Designing a minibinder for a Paludisphaera acyl carrier protein

The target, an acyl carrier protein from Paludisphaera or possibly one domain of it: MIQSKTAANDFDGAMSAVSELIRTVSEKARTKVITPGTLLLEDLALDSLDMVRVVMLIEDRYGVSLDLDVVAEMKSVDDVARSLVQQSRSAA

The starting binder, 71 residues long: MTPEEIAAAKAELIALMNDESEAFKPLRDAWREARGLNPAERRAYVADYVEKLEEIRDRKRRIFDELEAAQ

This is the structural model for those sequences.
């Protein structure tokens, strides 16, 4: 069985991936501590357009497909990480 | 700014927030329709929708700055 290495297949890897992408989108977030409970809007000041950019970067870097219909429901960084884990497993 | 200008700026801001919400819907749908394209093609497919959101955000920011300066 051939197994692909990807940083986004489990929650810890997905948290690292999402944190890196958030810091790519937002200079404000680059110096902040990001944990699963960190709030996207309240803690990181990410608006809906920022989140659209995060979704697009996830697809570009990890080859997964995320739909934008879930963006409005995401509140914390772990919401994004869980979505990435789910889509990484489906794409495998 | 006069009180009338402040009221008009606030009304425009509310209208832009509604415009932003309405502009997000077709972007979401177009992004889903572009599922299966490579990432560069998918971004190109939705580029006009993203540009519209950027324009709305820029207009909202300018109005916020005007209102803040008037305080």
């Amino acid at each position: 069985m051939i197994q692909s290495k990807t940083a986004a297949n489990d929650f810890d890897g997905a948290m690292s991936a999402v944190s890196e992408l958030i810091r790519t989108v937002s200079e404000k977030a680059r110096t902040k501590v990001i944990t699963p409970g960190t709030l996207l809007l309240e803690d990181l000041a990410l608006d809906s357009l920022d989140m659209v950019r995060v979704v697009m970067l996830i697809e570009d870097r990890y080859g997964v497909s995320l739909d934008l219909d879930v963006v409005a429901e995401m509140k914390s960084v772990d919401d994004v990480a869980r979505s990435l884990v789910q889509q990484s497993r489906s794409a495998a | 700014m006069t009180p009338e200008e402040i009221a008009a700026a606030k009304a425009e801001l509310i209208a832009l927030m509604n415009d932003e919400s309405e502009a997000f819907k077709p972007l979401r749908d177009a992004w889903r329709e572009a599922r299966g394209l490579n990432p560069a093609e998918r971004r190109a497919y939705v580029a006009d929708y993203v540009e519209k959101l950027e324009e709305i955000r820029d207009r909202k920011r300018r109005i916020f700055d005007e209102l803040e300066a008037a305080q």

The target's site is mostly helical, with hydrophobic L49, V52, V55, M56 and L68, acidic D50, E59, D60 and D69, and basic K28 and R53. Nearby loops contribute D47, S65, L66 and D67. The binder faces it with two helices. All structures and outcomes here are computed predictions, untested by experiment. Each step makes one or more swaps in the reference, the best design so far, and is compared with it.

What does L27F + L37M + P39A + E54L do to the starting binder? It is expected to hurt badly. Binder L27, in helix 1, rests on target V52 and L68, and loop residue L37 grazes target E59. In helix 2, P39 lies against target D60, while E54 touches target L49 and pairs with target R53. The variant has no reliable placement, and no single swap can be blamed.

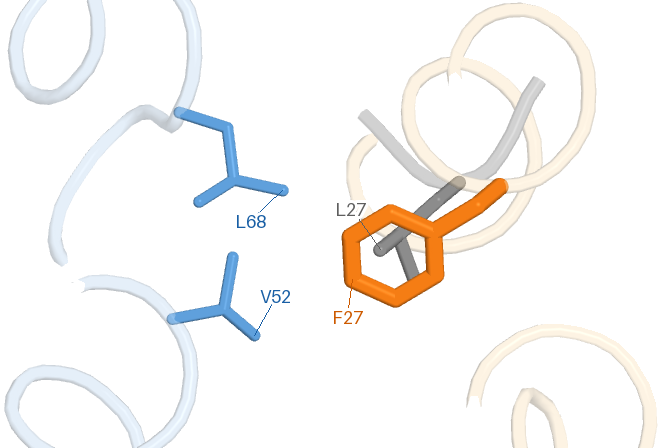
L27F beside target V52 and L68, with the old side chain gray, the new one orange and target residues blue. Here and below, any dashes link polar atoms that lie close in one sampled model; the text goes by what most predictions agree on, which may be fewer bonds.

How does R57A, in helix 2, fare? It is expected to hurt. The arginine lies on target L49 and forms a salt bridge with target D50, though close to the positive target R53. Alanine only brushes L49, so it probably gives up too much contact.

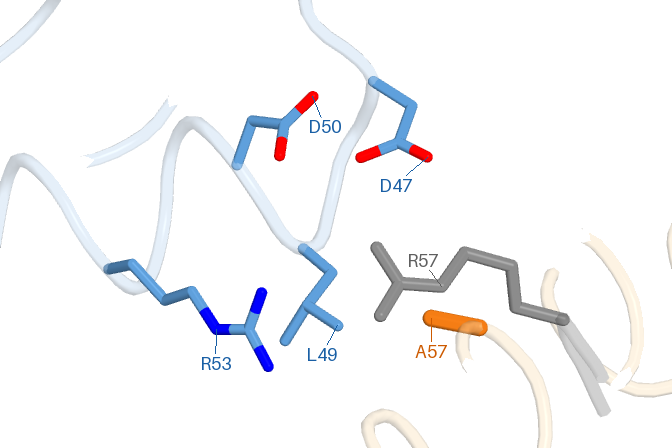
R57A with target D47, L49, D50 and R53.

What about R43E, also in helix 2? This swap is expected to hurt severely. Binder R43 packs against target M56 and pairs with target D60. With glutamate the model cannot place the binder confidently, plausibly because repulsion replaces attraction.

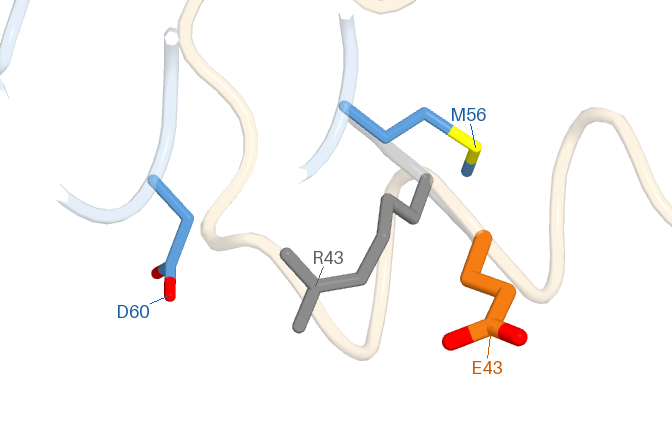
R43E with target M56 and D60.

What happens with V46L in helix 2? The larger side chain is expected to hurt. Leucine packs against target M56, which valine hardly reaches, but binder R28 loses touch with target D69 and binder R42 stops packing on target E59. Although binder F24 and W31 gain contacts, the extra bulk may unsettle the fit.

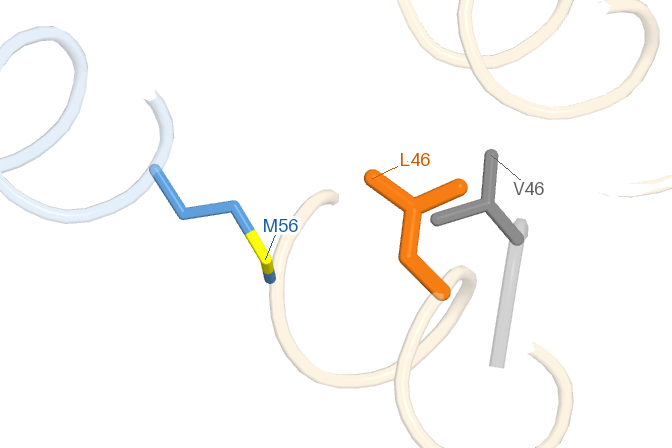
V46L with target M56.

How does R28L, in helix 1, compare? It too is expected to hurt. Arginine lies across target L68 and D69, whereas leucine contacts target V55 and L68 in a shifted pose. Binder W31 loses its hydrogen bond to the backbone of target L66, and binder L27 leaves L68. Arginine's long, charged side chain may help hold the binder in register.

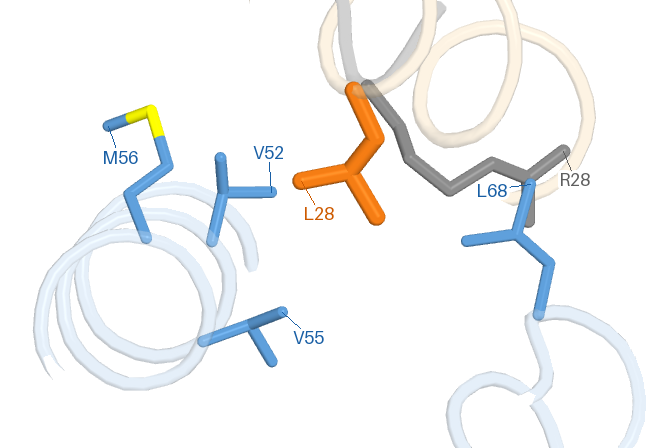
R28L with target V52, V55, M56 and L68, the old binder laid onto the new pose.

And R28L + R35K? The pair is expected to hurt greatly. Binder R35, in the loop, hydrogen-bonds to target S65 and pairs with target D67, while lysine merely grazes target G63. Binder L28 keeps target L68, but the pose moves and binder W31 lets go of target L66 and L68. Since R28L alone costs less, lysine seems a poor substitute despite its charge.

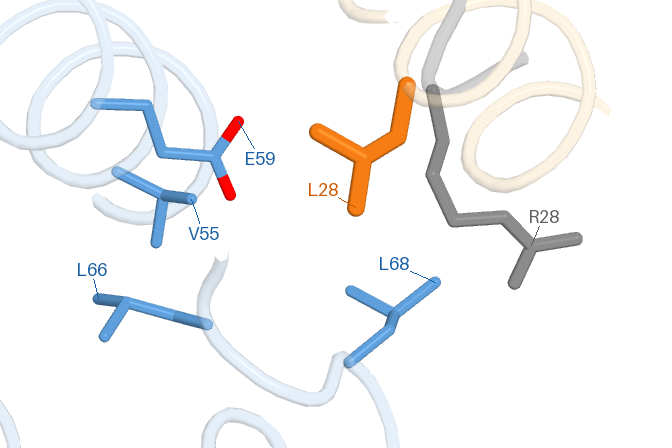
R28L with target V55, E59, L66 and L68, the old binder laid onto the new pose.

What does R42V do in helix 2? It is expected to hurt a great deal. Binder R42 forms salt bridges with target E59 and D67 and a hydrogen bond with target S65. Short, nonpolar valine can supply none of these, and no dependable pose emerges.

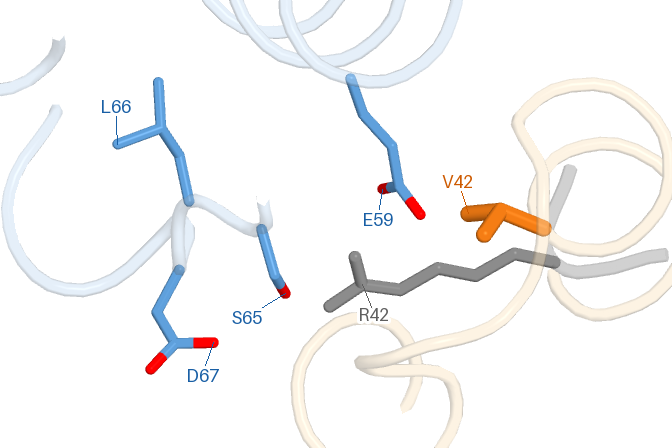
R42V with target E59, S65, L66 and D67, the variant laid onto the earlier design's pose.

How does the loop take R35Y? This is expected to hurt heavily. Tyrosine cannot reproduce the salt bridge to target D67, and the binder's placement becomes uncertain. Together with the lysine result, this suggests that arginine's reach and forked, charged tip suit target S65 and D67.

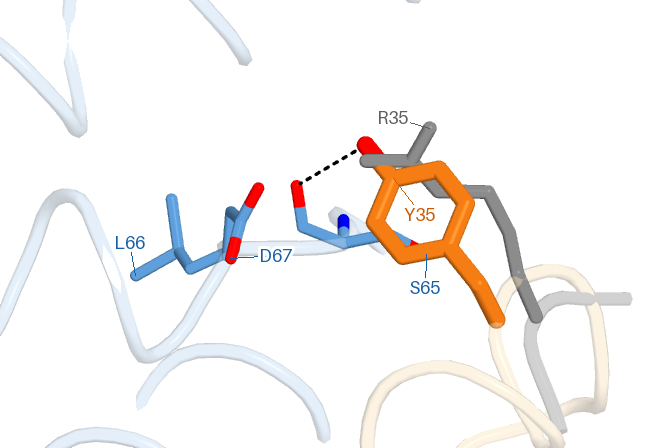
R35Y with target S65, L66 and D67.

What about R42M? Methionine is expected to hurt, though less than valine. It retains a faint contact with target E59 but none of arginine's polar bonds, and binder R35 also loses target D67. Length apparently makes up only part of what the charged side chain provides.

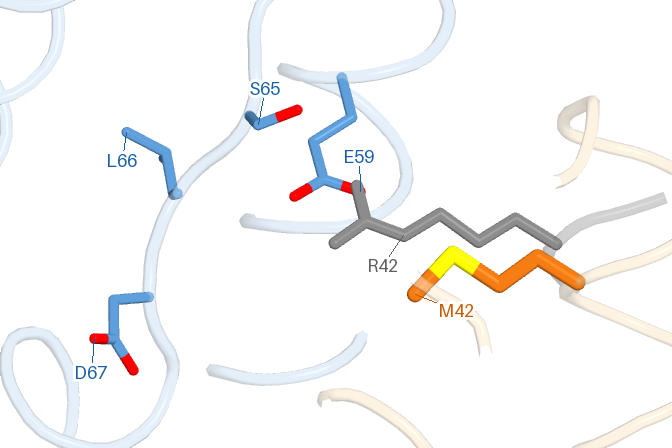
R42M with target E59, S65, L66 and D67.

How does R57E fare? It is expected to hurt sharply. Glutamate could in principle pair with target R53, but it gives up the salt bridge to target D50, and the model finds no convincing pose. Repulsion from target D47 and D50 is a likely cause.

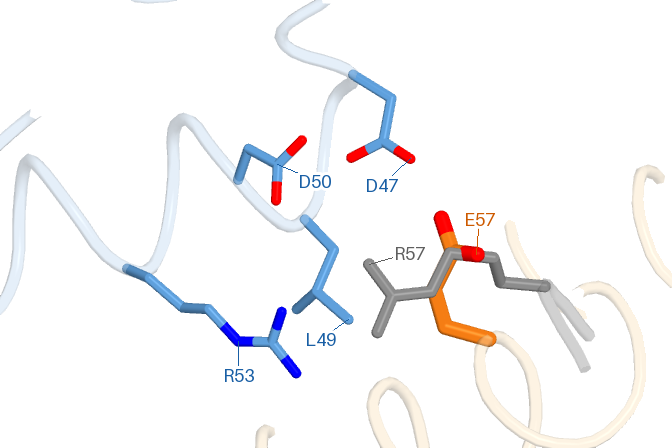
R57E with target D47, L49, D50 and R53.

What follows from M17H + F64Y, one swap in each helix? The pair is expected to help, and it becomes the reference. Neither position holds a steady target contact before or after, so the contacts do not explain the gain, and neither swap can take sole credit.

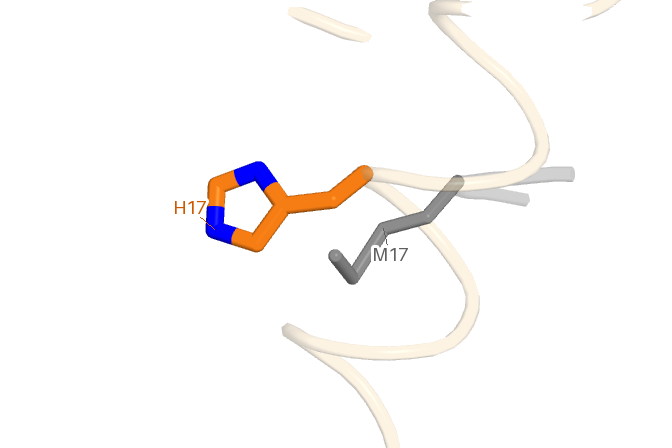
M17H, with no target residue close enough to draw.

What does R28N do to this reference? It is expected to hurt. Here binder R28 packs against target L68 and D69 and forms a salt bridge with D69. Asparagine scarcely reaches either. As with leucine, a shorter, neutral side chain seems to serve this spot less well.

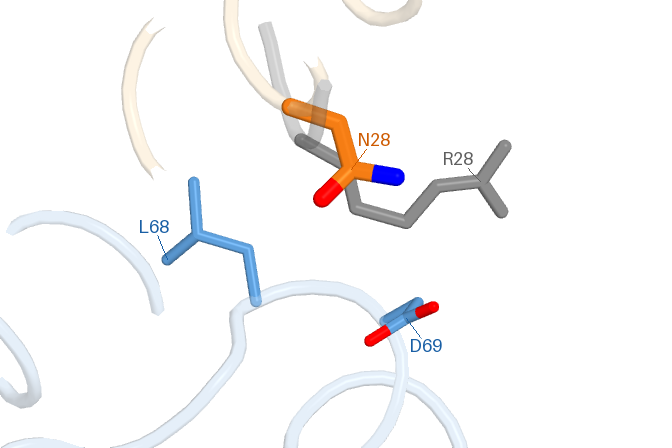
R28N with target L68 and D69.

And R57H? This swap is expected to help and is carried forward. In the reference, arginine pairs with target D47 and D50 but sits near target R53. Histidine keeps the packing on target L49 and both packs against and hydrogen-bonds to D47. Binder E20 gains a hydrogen bond to the backbone of target S48, while binder R42 loses target S65 and D67. Histidine probably preserves contact that alanine cannot, without the charge conflicts of arginine or glutamate.

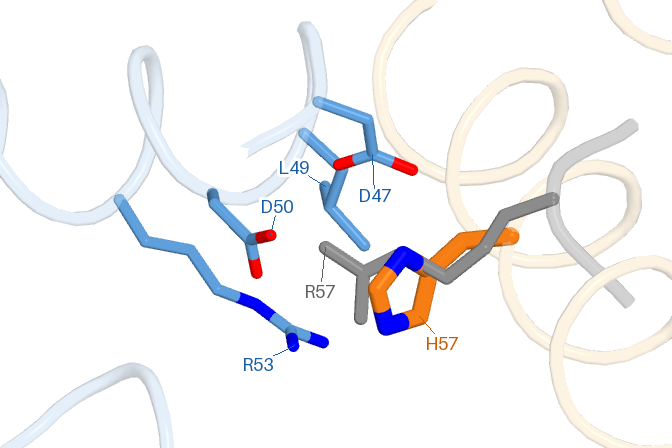
R57H with target D47, L49, D50 and R53.

How does K60M, in helix 2, compare? It is expected to hurt considerably. Binder K60 lies against target D47 and forms a salt bridge with it, whereas methionine makes no lasting contact. Binder E20 also loses target D47 and S48, suggesting that the lysine secures this end of the interface.

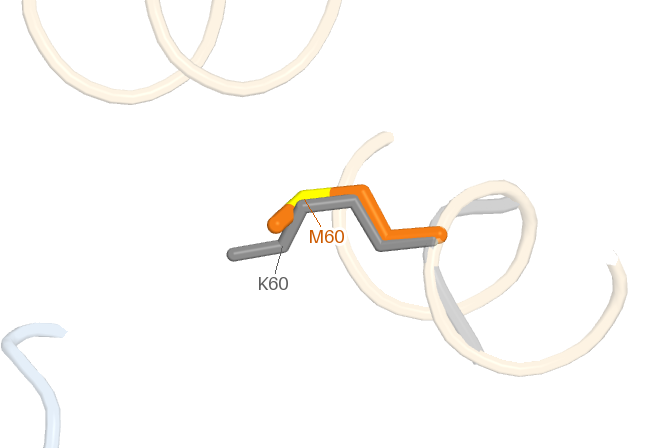
K60M, the old binder laid onto the new pose, with no target residue close enough to draw.

What comes of F24L + L53F + R61L + E68D? The set is expected to hurt badly. Binder F24, in helix 1, covers target S48, L68 and A72. In helix 2, L53 sits on target S48 and L49, E68 pairs with target K28, and R61 has no stable contact. The variant cannot be placed with confidence. Resizing two packing residues may spoil the fit, but the swaps cannot be separated.

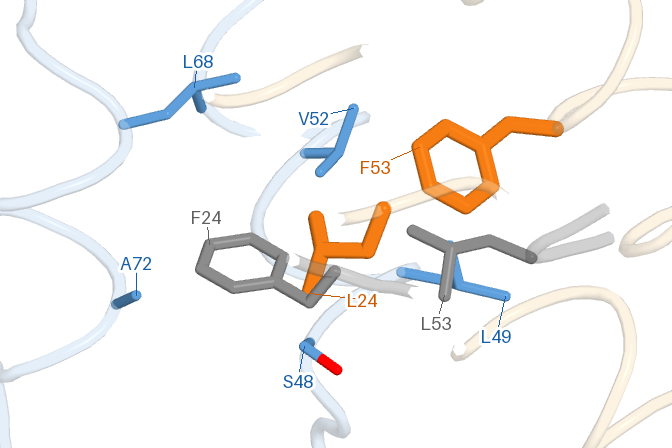
F24L and L53F with target S48, L49, V52, L68 and A72.

What does P39K do near the start of helix 2? It is expected to help, giving a new reference. Proline by now only skims target D60, while lysine forms a salt bridge with it. Binder R43 also gains a salt bridge to target E59. Added positive charge appears to suit this acidic patch.

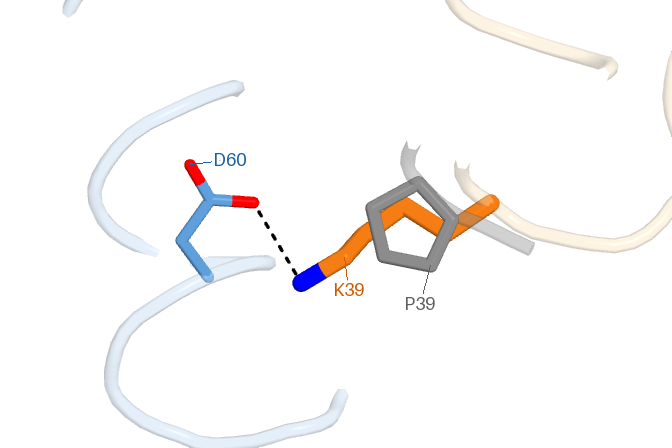
P39K with target D60.

How does A15E, in helix 1, fare? It is expected to make little difference and is not kept. Neither alanine nor glutamate holds a contact with the target.

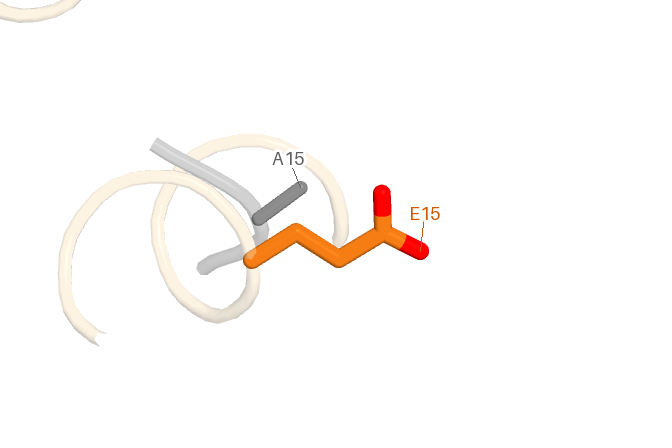
A15E, with no target residue close enough to draw.

What about G36D in the loop? The prediction is essentially unchanged, so the reference stays. Neither residue steadily touches the target, which may be why the added charge is tolerated.

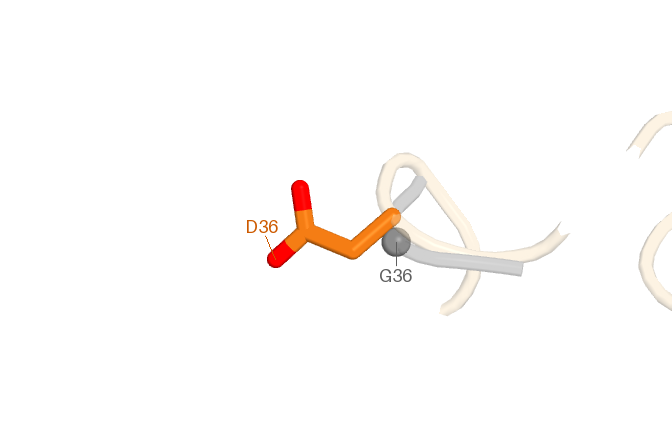
G36D, with no target residue close enough to draw.

What does E20D + A40E + E51A + R61M do? Together these swaps are expected to help, and all are kept. In helix 1, binder D20 keeps its packing and a hydrogen bond with target S48 but loses the bond to its backbone. It no longer packs on target D47, though their like charges remain close. In helix 2, positions 40 and 51 make no steady contact either way, and M61 just brushes target K28. Binder R28 gains target A72, and binder W31 trades target V52 for E59. No single swap or contact clearly explains the gain.

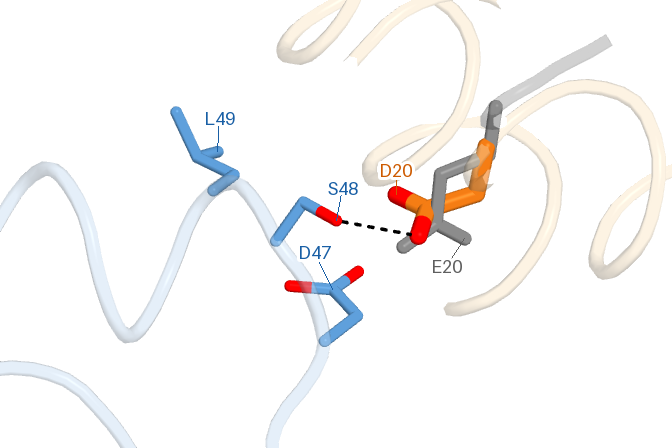
E20D with target D47, S48 and L49.

The best design overall carries M17H + E20D + P39K + A40E + E51A + R57H + R61M + F64Y. It is predicted to be far better than the start, with a confidently modelled interface.

Its sequence: MTPEEIAAAKAELIALHNDDSEAFKPLRDAWREARGLNKEERRAYVADYVAKLEEIHDRKMRIYDELEAAQ

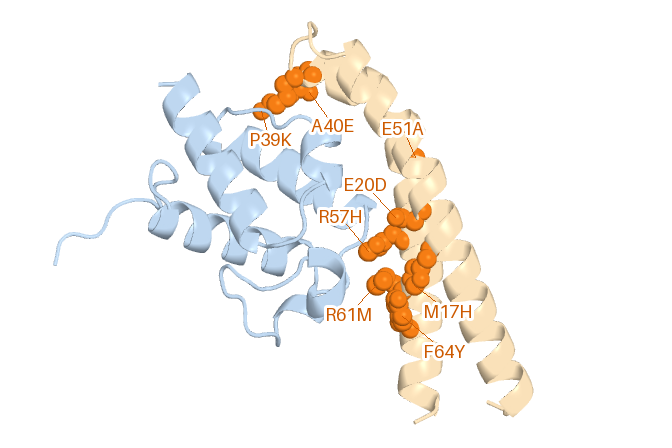
The final complex, with the target pale blue, the binder pale orange and side chains that differ from the start as orange spheres.

For this target, the predictions favor a hydrophobic center bordered by positive charge. Binder F24, L27, R28 and W31 gather around target L68, with W31 also covering target V55 and M56 and bonding to the backbone of target L66. Binder L53 and E54 cover target L49, and E54 pairs with target R53. Of these binder positions, only 28 is tested alone, and it prefers arginine to leucine or asparagine.

Along the acidic edges, the predictions favor binder K39, R42 and R43 facing target E59 and D60, R32 facing target D69, and K60 facing target D47. At binder position 57, between target acids and R53, histidine does best of the residues tried, while binder D20 offers a hydrogen bond to target S48. Binder R35 also fares better than its replacements, although it has no steady contact in the final model. The changes to avoid are acids at binder positions 43 and 57, alanine at 57, nonpolar replacements for R42 or K60, and leucine's extra bulk at 46.